Fitting a nanobody to a DUF7668 domain

How does a protein hold on to a surface where greasy and charged side chains lie side by side? That is the problem posed by this site on the DUF7668 domain-containing protein of Pseudomonas xanthosomatis. A helix presents a leucine near a glutamate and an arginine, and neighbouring loops add a tryptophan, glycines and a threonine. Every structure and change in binding described here is a computational prediction, not an observation.

The target sequence: MTIPNKTIDEIRELIAALSTWDFSTIAQKNWQGRTVTADLERVMLEYGGTFTPPPNNFFDYAECYDLEGGAGCLIEVPLWTIEAGKSDLVITIDFDNTSKSVCINDLRVP

The starting nanobody: EVQLVESGGGVVQPGGSLRLSCVASRIPIEDMVIAWYRQTPGNQRDWLATISPSGRKAYADSVKGRFTVSRDNAKNTVYLQMNSLRPEDTALYYCRDQKRGYWGQGTLVTVSS

A model of the two together, with the target as the first chain:
Amino acid sequence: MTIPNKTIDEIRELIAALSTWDFSTIAQKNWQGRTVTADLERVMLEYGGTFTPPPNNFFDYAECYDLEGGAGCLIEVPLWTIEAGKSDLVITIDFDNTSKSVCINDLRVP
Amino acid sequence: EVQLVESGGGVVQPGGSLRLSCVASRIPIEDMVIAWYRQTPGNQRDWLATISPSGRKAYADSVKGRFTVSRDNAKNTVYLQMNSLRPEDTALYYCRDQKRGYWGQGTLVTVSS
């Protein structure tokens, strides 16, 4: 499915908040989904390095996996670090096509 | 604005130890994600270690087992304990507030006979 530009902008803000360790904004915006802040922190710490906000063209690297009946999609987006540029640490985002909302599904190295 | 001040650098012989300090102002250190870096002339700053508000720690492979990061909340300070120092550890050492992107001014470590 085509992801609305407004949603892409929201995903950019979500990844920027995560990459700057801004878990209060993630909670305020209801972006946490099924994830727990302590687990997200642990994954980023164990990955190491220096996370940065995503570049303007970050969504060119996204992989979208449509859900049945046009309900939404899973969107896989890499995080960025100073050391690697585009990293192999991937955030998975749930997009709900009914509400147009996003939240974090998972954060891992595939 | 947070200010970070590093100290504790100096000259030490190979195999020696030093403890660096990163003192924060205006924000309690227990609310910060603090990382240590080092830089040699002409190179990028290398990430070394990070300590989170919960006290969880992570290390670059190059320093695991030799360097330890710790925190003293009463002194608003994060420490980097450096053991078994080698000439290649000679660098300018910085701490960074990972949430806000602010750097300290750096403290010089020289490992030399």

Numbering runs sequentially along each chain and follows no antibody scheme. At the outset, the binder's CDR2 lies against the target's E41, R42 and L45. Its V33 in CDR1 and K99 in CDR3 rest on target W21, while framework residues Y37 and W47 meet the target loop from G48 to T50. This is our working design. Changes are always to the binder, and each variant is compared with the working design of the moment.

We begin in CDR2 with S52L and A58M. The serine hydrogen-bonds to target E41, and both old residues lie against target L45. Predicted binding is reduced. The methionine reaches target E41, R42 and L45, but the leucine only grazes E41, and the binder shifts, costing Y37 its hydrogen bond to target T50. The added packing apparently does not pay for the lost polar contacts, and we keep the starting design.

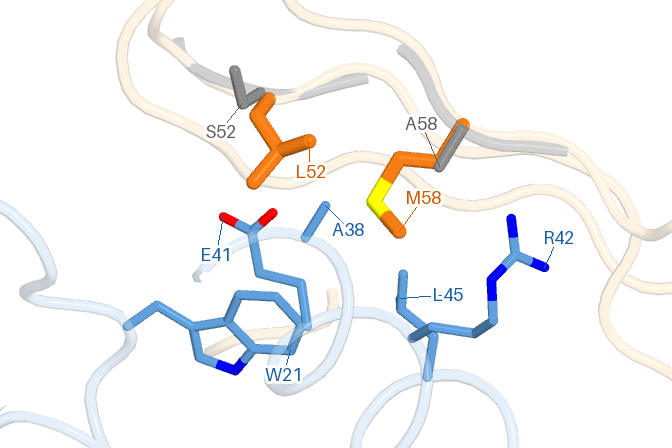
S52L and A58M near target E41, R42 and L45, with the old binder laid onto the new pose; old side chains are gray, new ones orange and target residues blue. Dashes in these pictures mark polar contacts in a single prediction; some don't hold up in repeat predictions, and the text doesn't count them.

Next come S52W, Q98D and K99N, replacing that same serine, a CDR3 glutamine that skims target T20, W21, G49 and T50, and the lysine on W21. Computed binding goes down sharply. The variant has no reliable placement on the target, so we cannot read its contacts, though a tryptophan may well overfill the serine's space.

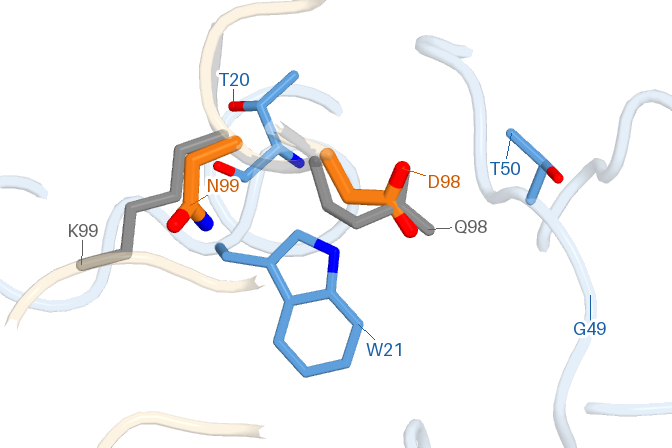
Q98D and K99N near target T20, W21, G49 and T50, with the variant laid onto the earlier pose.

Now take R56K with R96H. Binder R56 lies on target L45 and R42, close to the latter's positive charge, and R96 just brushes target T50. The pair is predicted to be strongly deleterious. The binding geometry becomes uncertain, and although lysine would leave the charge repulsion in place, neither change can be singled out.

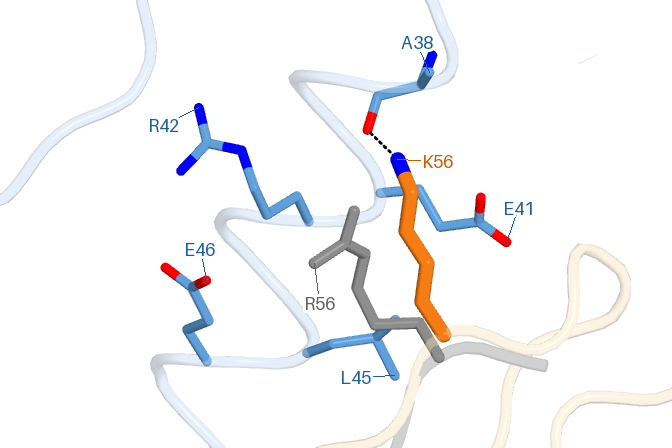
R56K beside target A38, E41, R42 and L45.

S54N, R96L and K99S alter a second serine that hydrogen-bonds to target E41, the arginine near target T50 and the lysine on target W21. This variant comes out far behind in the prediction. No dependable pose emerges, perhaps because both the helix and tryptophan contacts are disturbed at once.

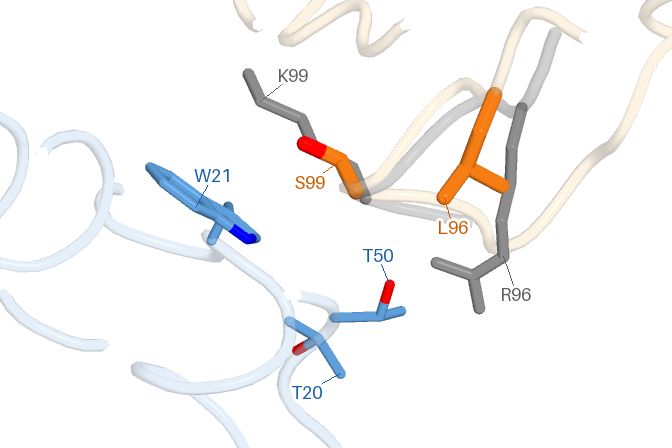
R96L and K99S with target T20, W21 and T50.

What about S52F, S54H and R96Y? These replace both serines bonded to target E41, along with the arginine at the edge of target T50. Predicted binding is greatly reduced, and the complex is poorly defined. Rings are plausibly awkward substitutes for small hydroxyls gathered around a carboxylate.

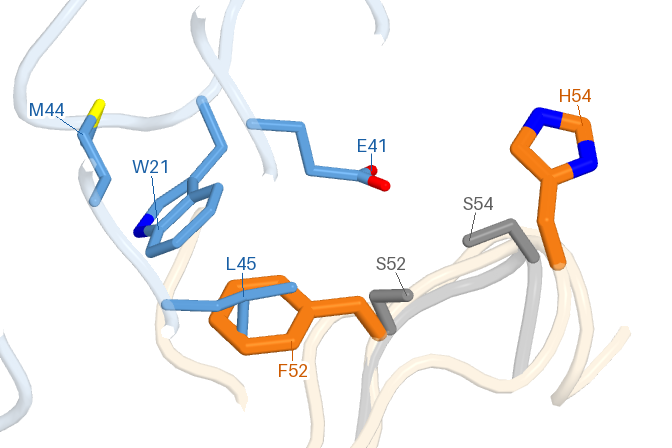
S52F and S54H near target W21, E41 and L45, with the variant laid onto the earlier pose.

S54N returns with R96F, again changing a partner of target E41 and the light contact with target T50. Computed binding falls a long way, with no trustworthy pose. Asparagine can donate hydrogen bonds, but its reach differs from serine's; that, or the loss of R96, could be responsible. The starting sequence remains the working design.

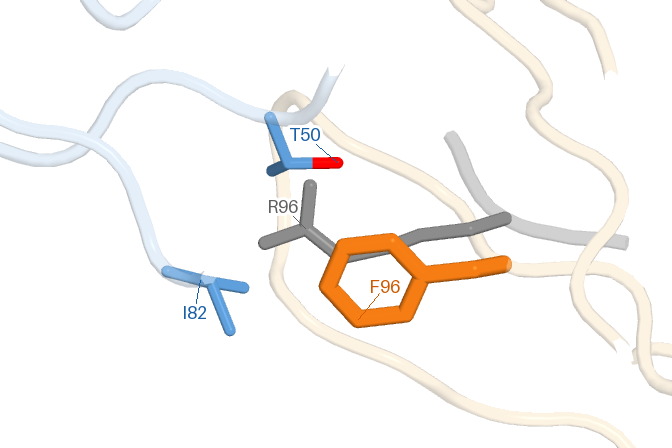
R96F near target T50 and I82.

Consider K57T and K99H. Binder K57 has no lasting contact with the target, while K99 leans on target W21. The combination is predicted to be beneficial. The histidine hydrogen-bonds to the backbone of target T20 and sits against D22, and the threonine stays out of contact. The new bond is a tempting explanation, but the changes are not separated. Both enter the working design.

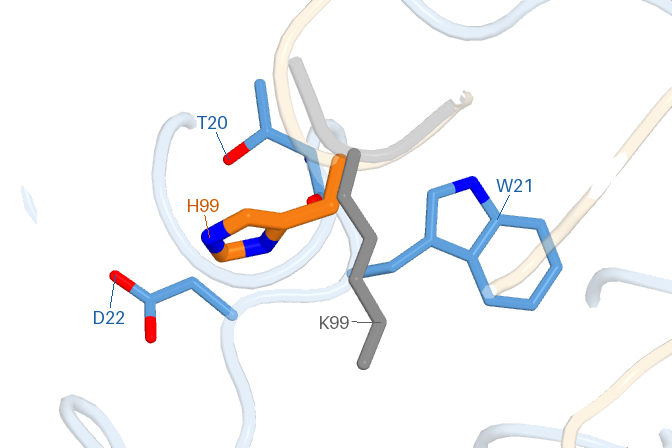
K99H with target T20, W21 and D22.

On that background we try V33S, R56H and R96Q. The valine covers target W21, R56 meets target R42 and L45, and R96 grazes target T50. The variant falls far behind in the prediction and cannot be placed with confidence. Trading a nonpolar neighbour of the tryptophan for a hydroxyl may contribute.

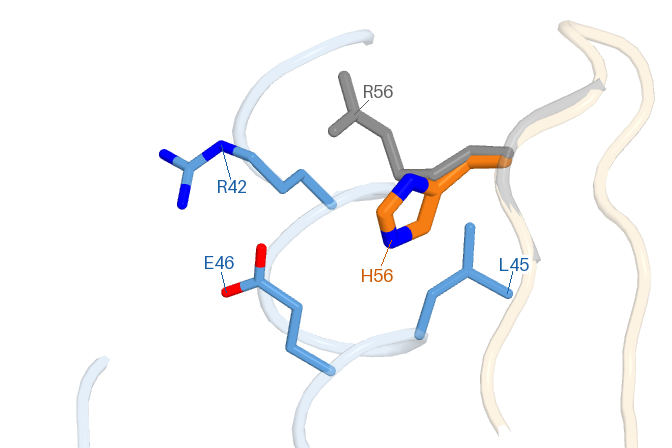
R56H near target R42, L45 and E46, with the variant laid onto the earlier pose.

Another variant combines S52N, R56M and Q98Y. The old residues contact the target at E41 and L45, at R42 and L45, and at W21, respectively. Predicted binding is much reduced, and the pose is unresolved. Methionine would remove a repulsion, but any benefit may be swamped by the larger side chains at 52 and 98. We leave all three behind.

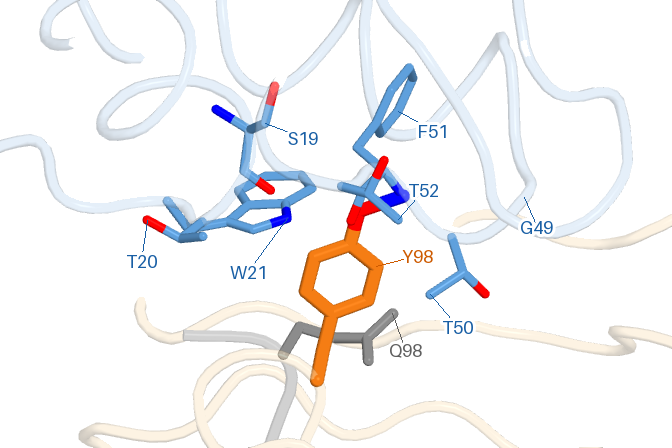
Q98Y among target T20, W21, G49 and T50.

A58G, on its own, removes a methyl group that touches target L45. Computed binding goes up. The glycine hardly meets L45, and binder S52 loses its packing against the helix while keeping its hydrogen bond, so the contacts do not explain the gain. Extra backbone freedom is one possibility. G58 joins the working design.

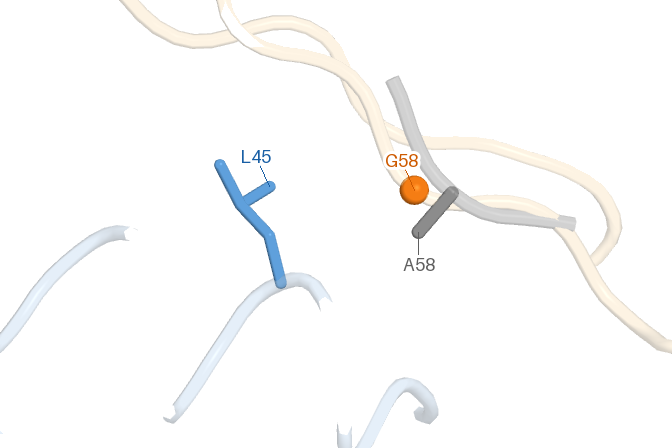
A58G beside target L45.

Then we have P53R, S54H and Q98Y. The proline skims target E41, the serine hydrogen-bonds to it, and the glutamine lightly touches target T20, W21 and G49. Together they are predicted to be highly deleterious, with no credible pose. An arginine near a glutamate looks attractive on paper, but here it arrives with two rings that may not fit.

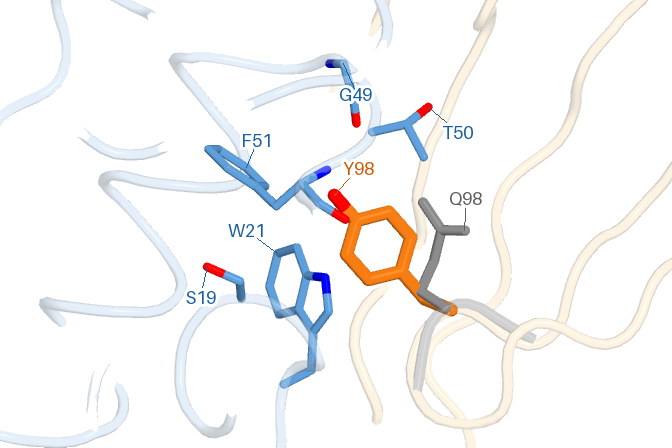
Q98Y near target W21, G49 and T50, with the variant laid onto the earlier pose.

Q98F changes only that lightly touching glutamine. Computed binding drops steeply, even though the phenylalanine settles against target W21 and T50. More contact need not mean a better prediction: the ring may crowd this spot, or the glutamine may help shape CDR3. We keep Q98.

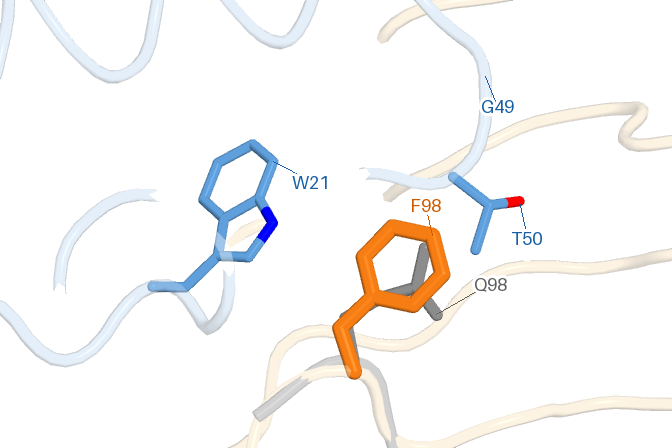
Q98F with target W21, G49 and T50.

Now to V33I, S52V and R96Y, at the residues that cover target W21, hydrogen-bond to target E41 and brush target T50. This set comes out behind in the prediction. The isoleucine stays on W21, the valine meets W21 and L45, and the tyrosine lies against target T50 and I82. Binder Y37 gains a hydrogen bond to target E83, but position 52 loses its bond to E41 and H99 lets go of target T20 and D22. Those losses may outweigh the gains, and the working design stands.

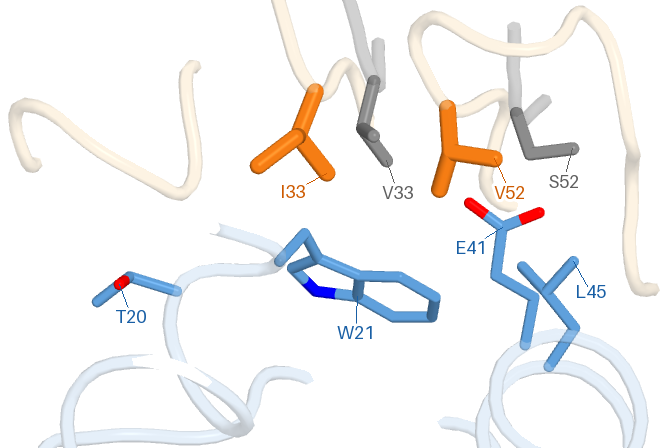
V33I and S52V near target W21, E41 and L45.

Next are S52T, R56M and H99K. At this point the serine bonds to target E41, the arginine rests on target L45, and the histidine holds target T20 and D22. Predicted binding is improved. The threonine nestles among target W21, E41 and L45, the methionine spreads across A38, E41, R42 and L45, and the restored lysine returns to W21. Threonine offers a methyl without giving up the hydroxyl, and methionine offers length without a positive charge beside R42. Either may help, and the histidine's bond is evidently dispensable in this setting. All three are carried forward.

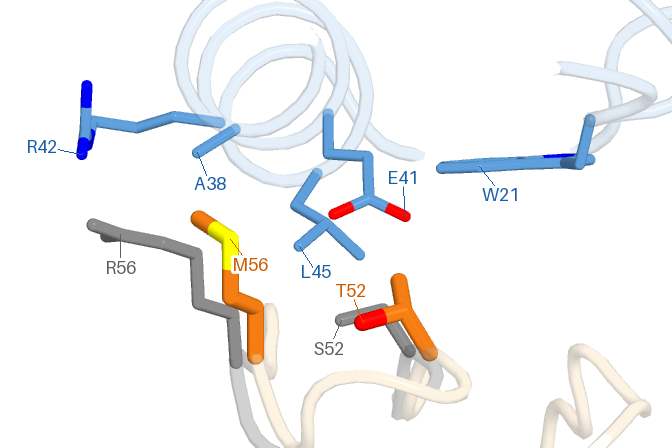
S52T and R56M with target W21, A38, E41, R42 and L45.

T52K, S54R and R96H replace that nestled threonine, the serine bonded to target E41 and the arginine near target T50. Computed binding goes down heavily, and no convincing pose is found. Positive charges might complement E41, but these long chains probably need more room than is available. The variant is set aside.

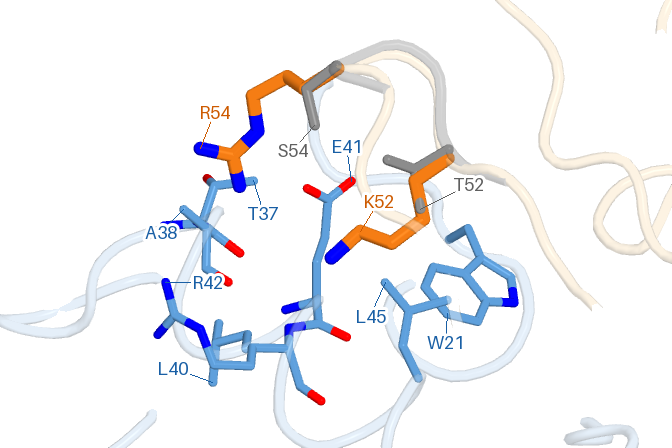
T52K and S54R near target W21, E41, R42 and L45, with the variant laid onto the earlier pose.

D31L, P53D and R100N change one residue in each CDR, none in steady contact with the target. The variant comes out ahead in the prediction. L31 and N100 remain out of contact, and D53 sits near the like charge of target E41, which hardly explains a gain. Elsewhere, however, binder T52 now hydrogen-bonds to E41 and the backbone of binder T57 bonds to target R42. Replacing the proline may let CDR2 settle differently, though no change is tested alone. We keep all three.

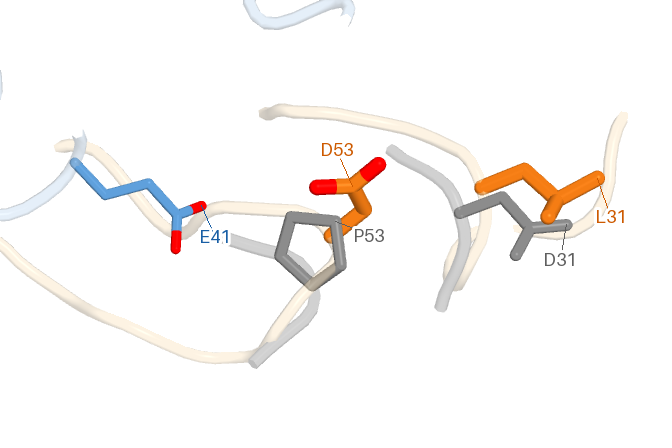
P53D and D31L, with target E41.

That design is the best overall, with a confidently modelled interface and predicted binding far better than at the start. It carries D31L, S52T, P53D, R56M, K57T, A58G and R100N.

Its sequence: EVQLVESGGGVVQPGGSLRLSCVASRIPIELMVIAWYRQTPGNQRDWLATITDSGMTGYADSVKGRFTVSRDNAKNTVYLQMNSLRPEDTALYYCRDQKNGYWGQGTLVTVSS

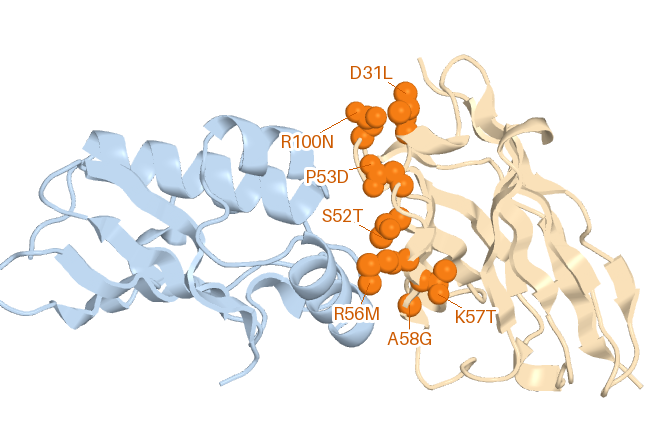
The whole final complex, with the target pale blue, the binder pale orange and side chains that differ from the start as orange spheres.

So what does this target want? The predictions favor small hydroxyl-bearing residues facing its E41: threonine at binder position 52 and serine at 54. They favor a flexible, uncharged chain such as methionine at 56 along the helix, and glycine at 58. Binder V33 and K99 cover target W21, with histidine also workable at 99. The unchanged binder Y37 and W47 hold the target's G48 to T50 loop, and binder T50 rests on target L45.

The predictions argue against bulky or long side chains at 52 and 54, and against an aromatic ring at 98. Every variant that replaces R96 also falls behind, although always alongside other changes, so keeping it is the cautious choice. At this site, the computed results favor preserving the small polar contacts and adding nonpolar surface sparingly around them.